User: How can a small helical binder grip a surface where exposed hydrophobic side chains lie among charged and hydrogen-bonding groups? My target is an HTH hxlR-type domain-containing protein from Nitrososphaerota.

Target: METDPTKPKDFMKNCPIDNTFKIIGKKFTIHIIRNMAMFGQTRFNQMIGSIEDVNPKTLSARLKEMEKSGLITRKVYDEAPIRVEYNLTKKGKDLQGILDQMAAFSMKHDPKKIFKDGKPHTYKQVFKKPVALLN

Starting minibinder: SRIYAEIVRVMAALSRGVPDVYVYKLNFVLKVFIRNQKRTGVARFTRGALETLEFVVEEILADPEVDDPESRRLAEELLELAREAKARQ

Predicted starting complex, target first:
Amino acid sequence: METDPTKPKDFMKNCPIDNTFKIIGKKFTIHIIRNMAMFGQTRFNQMIGSIEDVNPKTLSARLKEMEKSGLITRKVYDEAPIRVEYNLTKKGKDLQGILDQMAAFSMKHDPKKIFKDGKPHTYKQVFKKPVALLN
Amino acid sequence: SRIYAEIVRVMAALSRGVPDVYVYKLNFVLKVFIRNQKRTGVARFTRGALETLEFVVEEILADPEVDDPESRRLAEELLELAREAKARQ
């Protein structure tokens, strides 16, 4: 059966939004990506100390799933104590635009929860740069 | 003192192959050992540290996701070393 790229329903095997949700939709995954991309975290201990309510077993499982999905790499340095570092791949870094749009949504629609003045603001107004875009 | 050095070496080797929850727990035991050595000048695991290490290693061996032969061999070796070290105390 031939697929026709001008007819998306016939061309696409799966919903792209659903596919992305299956990758990032589990509890804590987005927070791990945020902390890696925005706060430069690379260490298990940093994430345990900064992501509210995450326990070590859950964090370990999420990191393993994220590695399997190609979002992060895991590098082990032969030291005592052994040092493990996680880094975003290009695929993982490309999620920055999604994070930016999540922030922009809350800044526009829930300003009383986000800002002391309770007024809507745009992402660009707050961070002085546009939301990241995929190329 | 040879047995404690061997424990440290096996802990490091095991940490390369196990899930990170266990790396985290093994590193905690090792960090306490290193901090104590710097403070006192004595390279020794206390009995409590050895019991904690045994518990972590038993968790590793009970985990069906830790099924590679090298990690299981190292975990069994580490358990034997911890038990021997305790027996000497």
């Amino acid at each position: 059966m031939e697929t026709d790229p001008t007819k998306p329903k016939d061309f696409m095997k799966n919903c792209p939004i659903d596919n992305t949700f299956k990758i990032i939709g589990k509890k804590f995954t987005i927070h791990i990506i945020r902390n890696m991309a925005m706060f430069g975290q690379t260490r298990f201990n940093q994430m345990i100390g900064s992501i509210e309510d995450v326990n070590p077993k859950t964090l370990s499982a999420r990191l393993k799933e994220m590695e399997k999905s190609g979002l992060i790499t895991r590098k082990v340095y032969d030291e005592a104590p052994i040092r493990v570092e996680y880094n975003l791949t290009k695929k993982g870094k490309d999620l920055q635009g999604i994070l930016d749009q999540m922030a922009a949504f809350s800044m526009k629609h829930d300003p009383k929860k986000i800002f002391k003045d309770g007024k809507p603001h745009t992402y660009k107004q707050v961070f002085k740069k546009p939301v990241a875009l995929l190329n | 003192s040879r047995i404690y050095a061997e424990i440290v070496r096996v802990m490091a080797a095991l940490s390369r192959g196990v899930p990170d929850v266990y790396v985290y727990k093994l590193n905690f035991v090792l960090k306490v050992f290193i901090r104590n050595q710097k403070r006192t000048g004595v390279a020794r695991f206390t009995r409590g540290a050895l019991e904690t290490l045994e518990f972590v290693v038993e968790e590793i061996l009970a985990d069906p996701e830790v099924d590679d032969p090298e990690s299981r061999r190292l975990a069994e070796e580490l358990l034997e070393l911890a038990r021997e070290a305790k027996a000497r105390q």

Advisor: It has to cover the nonpolar patches while giving partners to the polar groups it shields from water. Every complex discussed here is a computed model, and every outcome a prediction rather than a measurement.

User: With that binder as the baseline, what do Val23Leu and Tyr24Ile do together?

Advisor: Both sit in binder helix 2. Val23 grazes the target's Arg74, Ile82 and Val84, while Tyr24 lies against its Phe44, Asn45 and Pro56. The design is predicted to bind worse. Leu23 settles on Ile82 and Val84, but Ile24 reaches only Phe44, a loss that may outweigh the gain.

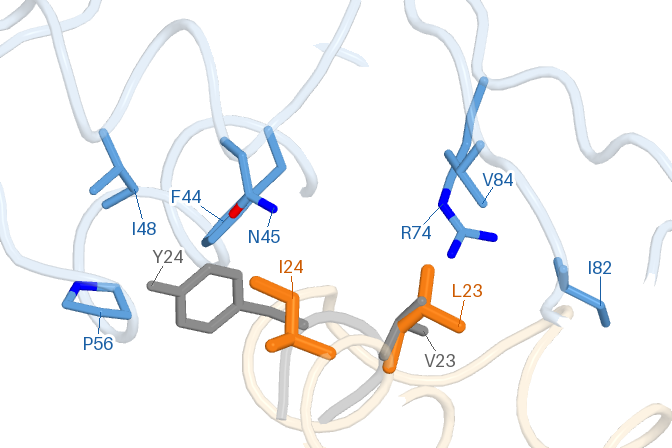
Val23Leu and Tyr24Ile, with old side chains gray, new ones orange, and target residues including Phe44, Pro56 and Ile82 blue. Only one of the repeated predictions is pictured each time, with dashes for its possible hydrogen bonds; the text follows the consensus of the predictions, so the two can differ.

User: And Tyr24Leu alone?

Advisor: This removes the same ring from the target's Phe44, Asn45 and Pro56, and the modelled interface deteriorates. Leucine also keeps only Phe44, apparently being too short to span the patch.

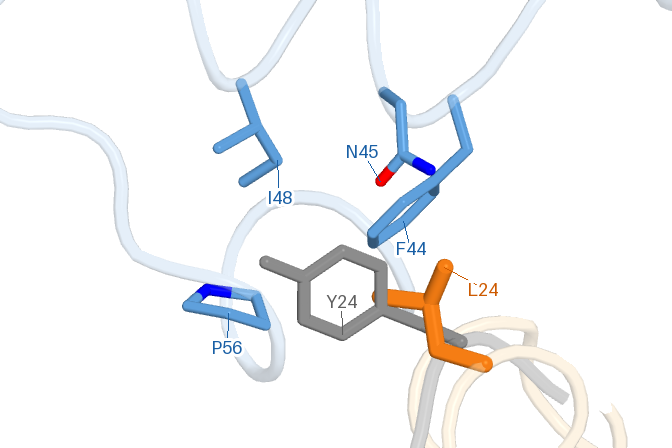
Tyr24Leu beside target Phe44, Asn45 and Pro56.

User: What about Pro19Ser?

Advisor: Pro19, in the loop before binder helix 2, just brushes target Ser60. The design comes out far behind in the prediction, with no reliable placement on the target. So faint a contact doesn't explain that.

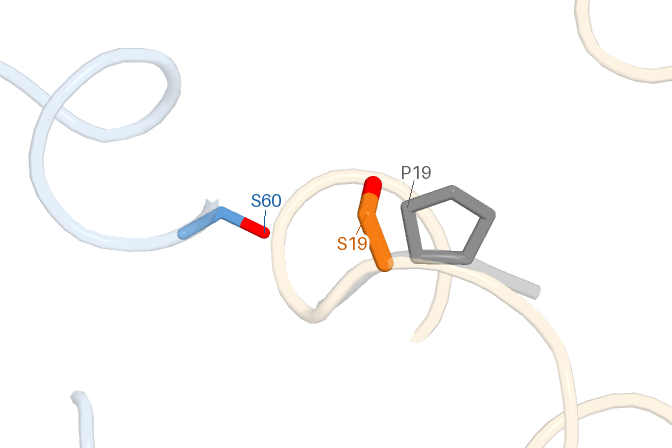
Pro19Ser near target Ser60.

User: Arg16Phe?

Advisor: Arg16, in binder helix 1, skims the target's Arg74, Val76, Asp78 and Ile82. Predicted binding is about the same. Phenylalanine rests on the last three, evidently to little benefit, so arginine stays.

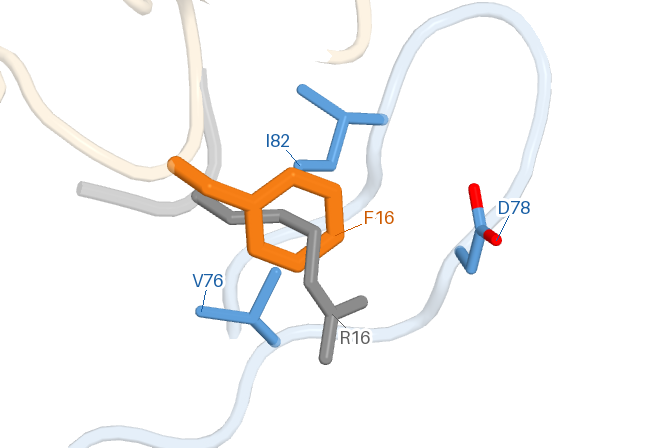
Arg16Phe with target Val76, Asp78 and Ile82.

User: How about Ser15Met with Val21Tyr?

Advisor: Ser15 in helix 1 touches target Ile82. Val21 in helix 2 nestles against the target's Pro56, Lys57 and Ser60, with a backbone hydrogen bond to Ser60. The pair is expected to hurt greatly. No dependable complex emerges; crowding is plausible, but this design can't separate the two substitutions.

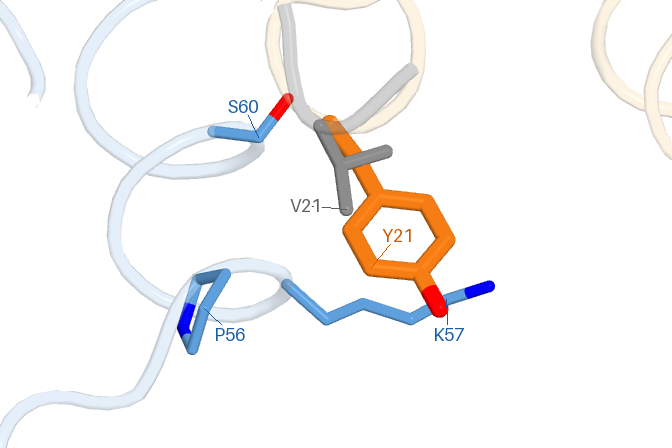
Val21Tyr with target Pro56, Lys57 and Ser60.

User: Val21Leu with Tyr24Met?

Advisor: The old residues share target Pro56, within a helical surface extending from Phe44 to Ser60. The design comes out behind in the prediction. Leu21 keeps the backbone bond but stops packing against target Lys57 and Ser60, and Met24 misses Asn45. Thinner coverage is the likely cost.

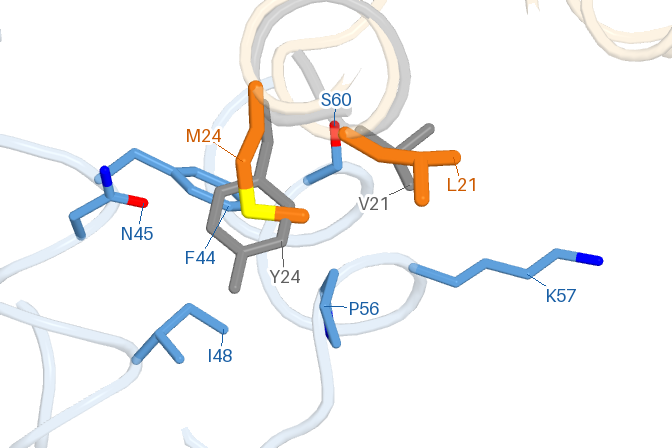
Val21Leu and Tyr24Met with target Phe44, Asn45, Pro56, Lys57 and Ser60.

User: Arg16Val with Asn27Ser?

Advisor: Arg16 makes only glancing contacts, whereas Asn27 in helix 2 touches target Pro81 and hydrogen-bonds to the backbone of Ile82. These substitutions are predicted to diminish binding sharply, leaving the binder's placement uncertain. Serine may be too short for that bond, though either change could be responsible.

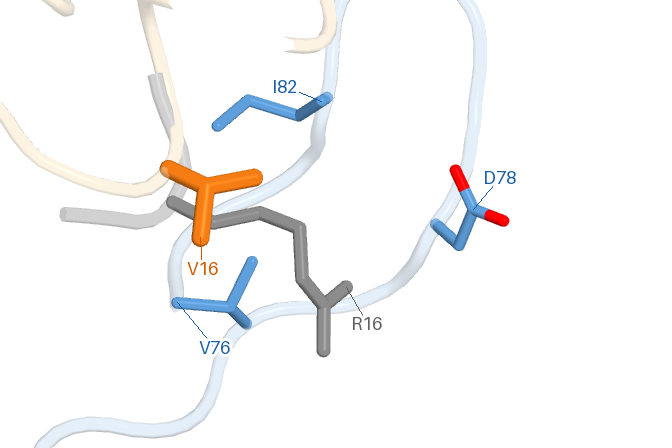
Arg16Val near target Val76, Asp78 and Ile82.

User: What does Ile34Leu do?

Advisor: Ile34, further along binder helix 2, leans on Pro81 in a target loop. The modelled interface improves, and this becomes the baseline. Leucine touches the same proline, so the contacts offer no explanation; its greater helix propensity may contribute.

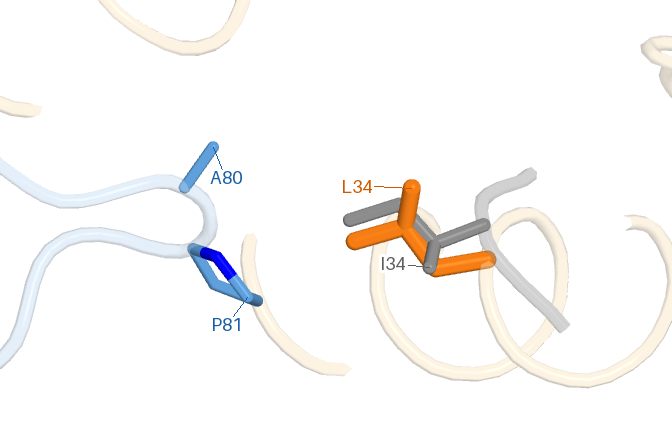
Ile34Leu beside target Ala80 and Pro81.

User: And Asp20Gln?

Advisor: Asp20 in helix 2 touches target Phe44, forms a salt bridge with Arg74, and hydrogen-bonds to Tyr86 and, through its backbone, Ser60. The design is predicted to bind worse. Glutamine adds packing against target Val84 and Tyr86, but the salt bridge becomes a hydrogen bond, probably a poor trade.

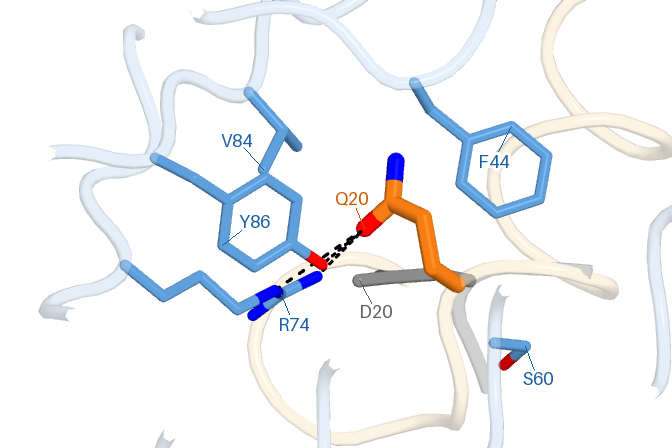
Asp20Gln among target Phe44, Arg74, Val84 and Tyr86.

User: Val21Leu by itself?

Advisor: Valine fits against the target's Pro56, Lys57 and Ser60. With leucine, the modelled interface deteriorates badly. Packing against Ser60 disappears although the backbone bond survives, suggesting that leucine's shape fits poorly.

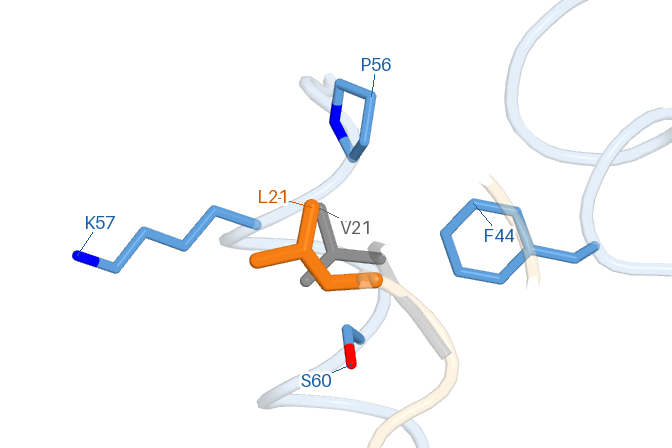
Val21Leu against target Pro56, Lys57 and Ser60.

User: Val21Tyr with Ala62Ser?

Advisor: This changes that same valine, plus binder Ala62 in helix 3, which has no lasting target contact. The design falls far behind in the prediction. Ser62 finds no steady partner either, while Tyr21 loses the packing against target Ser60, making it the likelier cause.

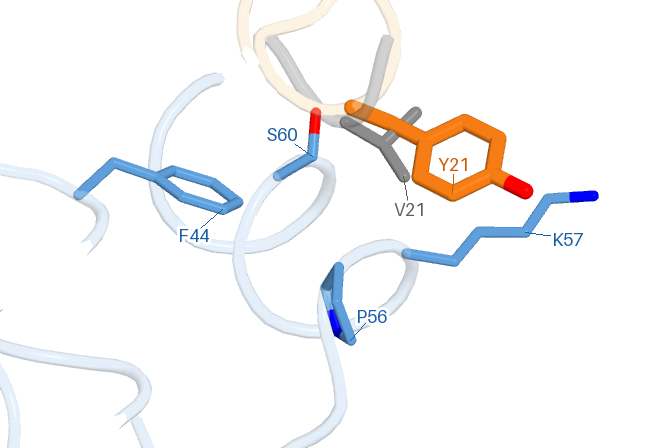
Val21Tyr near target Pro56, Lys57 and Ser60.

User: Ser15Ala with Pro19Glu?

Advisor: Ser15 rests on target Ile82, and Pro19 grazes target Ser60. The combination is expected to hurt. Glu19 gains a salt bridge to target Lys64, but Ala15 scarcely reaches Ile82, which may matter more.

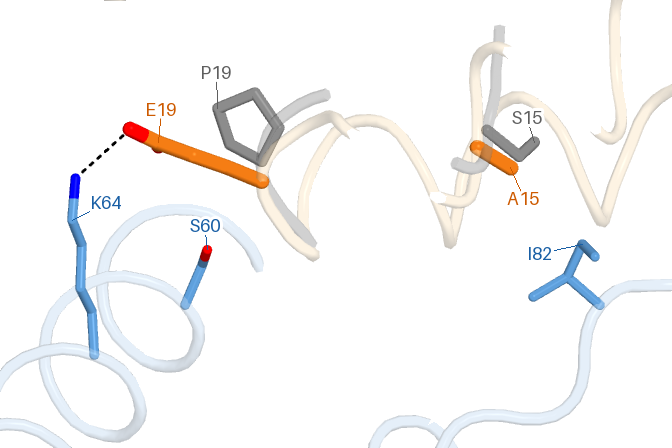
Ser15Ala and Pro19Glu with target Ser60, Lys64 and Ile82.

User: Leu34Tyr with Asp63Gln?

Advisor: Leu34 sits on target Pro81, while Asp63, in a binder loop, has no stable partner. The pair is predicted to diminish binding. Tyr34 covers target Ala80 and Pro81, and Gln63 brushes target Lys57. Ring bulk or the lost negative charge could be responsible.

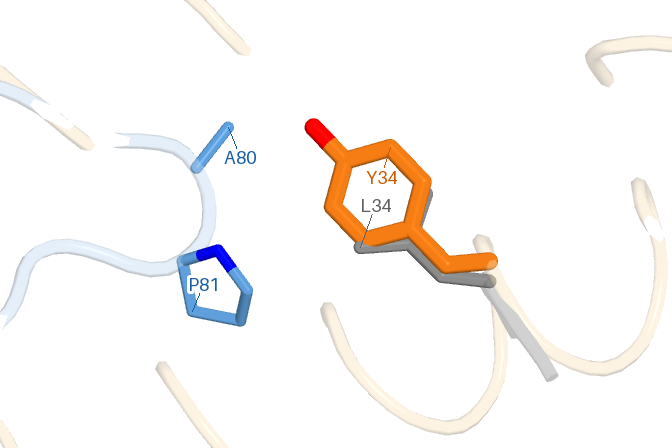
Leu34Tyr beside target Ala80 and Pro81.

User: What about Pro19Glu alone?

Advisor: Replacing the proline that skims target Ser60 leaves predicted binding essentially level, and the baseline stands. The salt bridge to target Lys64 forms again. This implicates Ser15Ala in the earlier pair and suggests proline isn't essential.

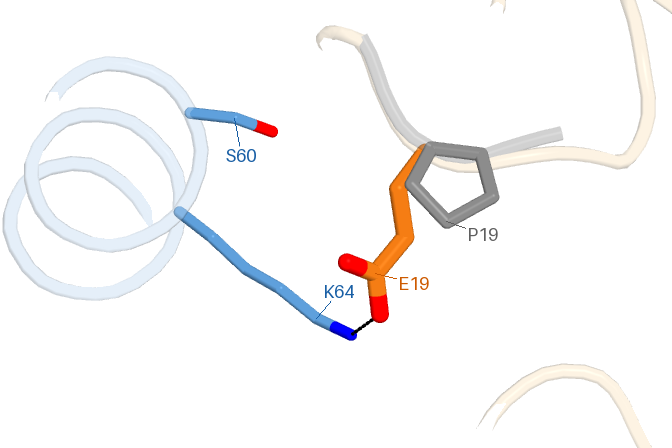
Pro19Glu with target Ser60 and Lys64.

User: And Val21Tyr alone?

Advisor: Without its valine against target Pro56, Lys57 and Ser60, this design is predicted to bind far worse. Tyrosine again loses the Ser60 packing, and its apparent misfit could account for both pairs containing it.

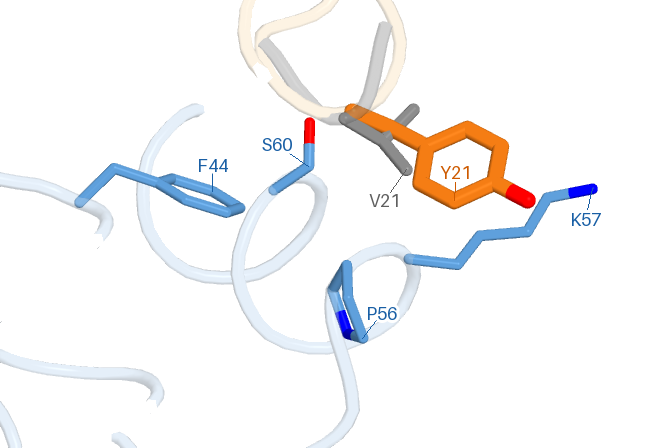
Val21Tyr facing target Pro56, Lys57 and Ser60.

User: Val21Gln?

Advisor: The same three valine contacts are at stake. The prediction hardly moves, so valine stays. Glutamine keeps all three and hydrogen-bonds to target Ser60, though binder Lys31 and Leu34 leave target Pro81. Fitting against Ser60 seems more important than size alone.

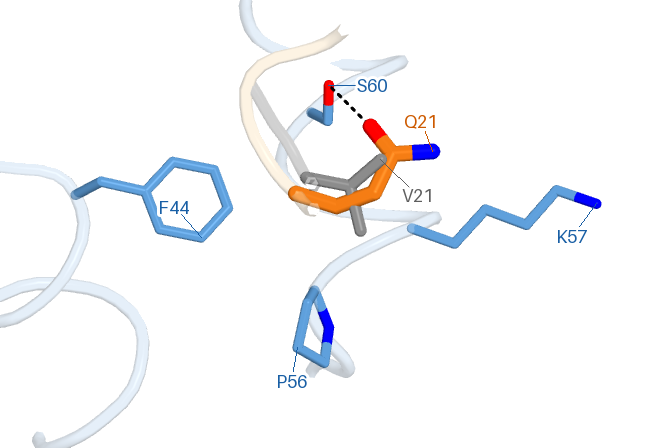
Val21Gln with target Pro56, Lys57 and Ser60.

User: Ala12Ile with Asp20Gln?

Advisor: Ala12 in helix 1 makes no persistent contact, and Asp20 holds the salt bridge to target Arg74. The design comes out ahead in the prediction and becomes the baseline. Ile12 reaches the target's Asp78 and Glu79, and Gln20 repeats its earlier contacts. Binder Ser15 and Arg16 gain backbone bonds to Arg74, and Arg16 trades a salt bridge with Asp78 for a bond to target Val76's backbone. Since Asp20Gln alone is expected to hurt, Ile12 probably supplies the gain, perhaps by covering the acidic residues' nonpolar stems, although the two may cooperate.

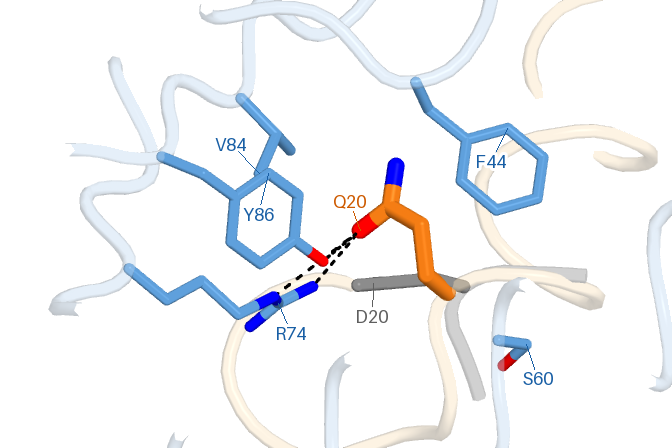
Asp20Gln amid target Phe44, Ser60, Arg74, Val84 and Tyr86.

User: From there, Gln20Lys?

Advisor: Gln20 lies against the target's Phe44, Val84 and Tyr86 and bonds to Ser60, Arg74 and Tyr86. The modelled interface deteriorates. The binder docks differently, with Lys20 on target Val126, possibly because Arg74 repels the positive charge.

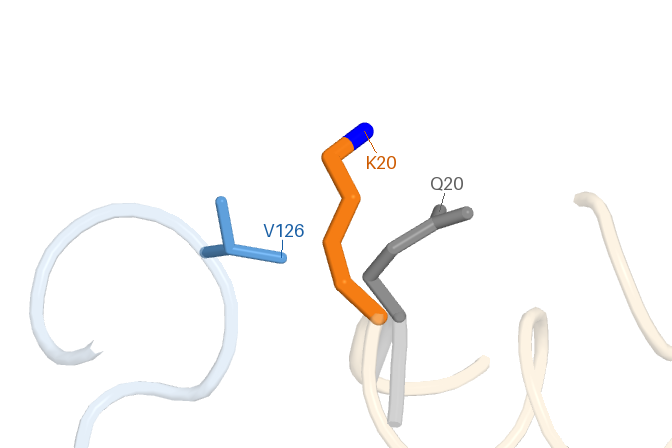
Gln20Lys near target Val126, with the old binder superimposed on the new pose.

User: Tyr24Phe with Leu34Met?

Advisor: Tyr24 spans target Phe44, Asn45 and Pro56, and in this baseline Leu34 covers target Ala80 and Pro81. The design is predicted to bind much worse. Met34 keeps both contacts, while Phe24 loses Pro56. That points toward the missing hydroxyl, although neither substitution is isolated.

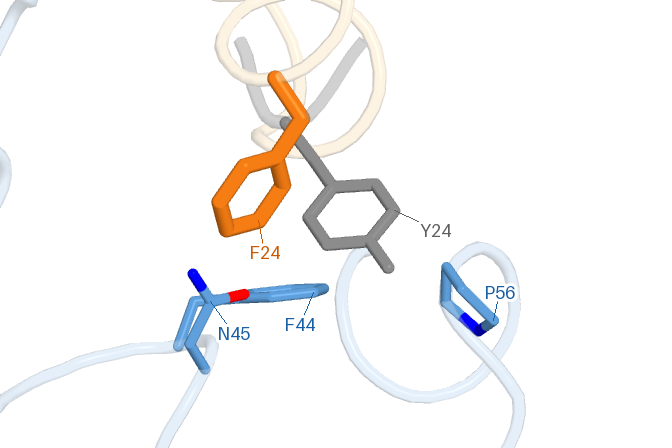
Tyr24Phe with target Phe44, Asn45 and Pro56.

User: Which design is best overall?

Advisor: The one carrying Ala12Ile, Asp20Gln and Ile34Leu, which has a confidently modelled interface and is predicted to bind far better than the start.

Its sequence: SRIYAEIVRVMIALSRGVPQVYVYKLNFVLKVFLRNQKRTGVARFTRGALETLEFVVEEILADPEVDDPESRRLAEELLELAREAKARQ

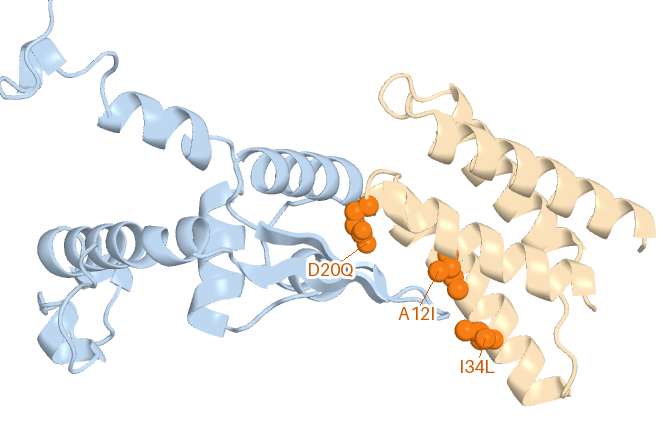
The whole final complex, with the target pale blue, the binder pale orange, and Ile12, Gln20 and Leu34 as orange spheres.

User: So what does this target want from a binder?

Advisor: The predictions favor an interface carried by binder helix 2. Tyrosine at 24 spans target Phe44, Asn45 and Pro56, and valine or glutamine at 21 fits against target Ser60. Position 20 supplies a polar partner for target Arg74 and Tyr86: aspartate, or glutamine when Ile12 accompanies it. The target loop from Asp78 to Ile82 is best flanked by aliphatic side chains, isoleucine at 12 and leucine at 34, with binder Ser15 and Asn27 retained.

They disfavor leucine or tyrosine at 21, aliphatic replacements at 24, lysine at 20 and serine at 19. Extra contacts at the rim, such as those of Phe16 or Glu19, don't by themselves boost predicted binding.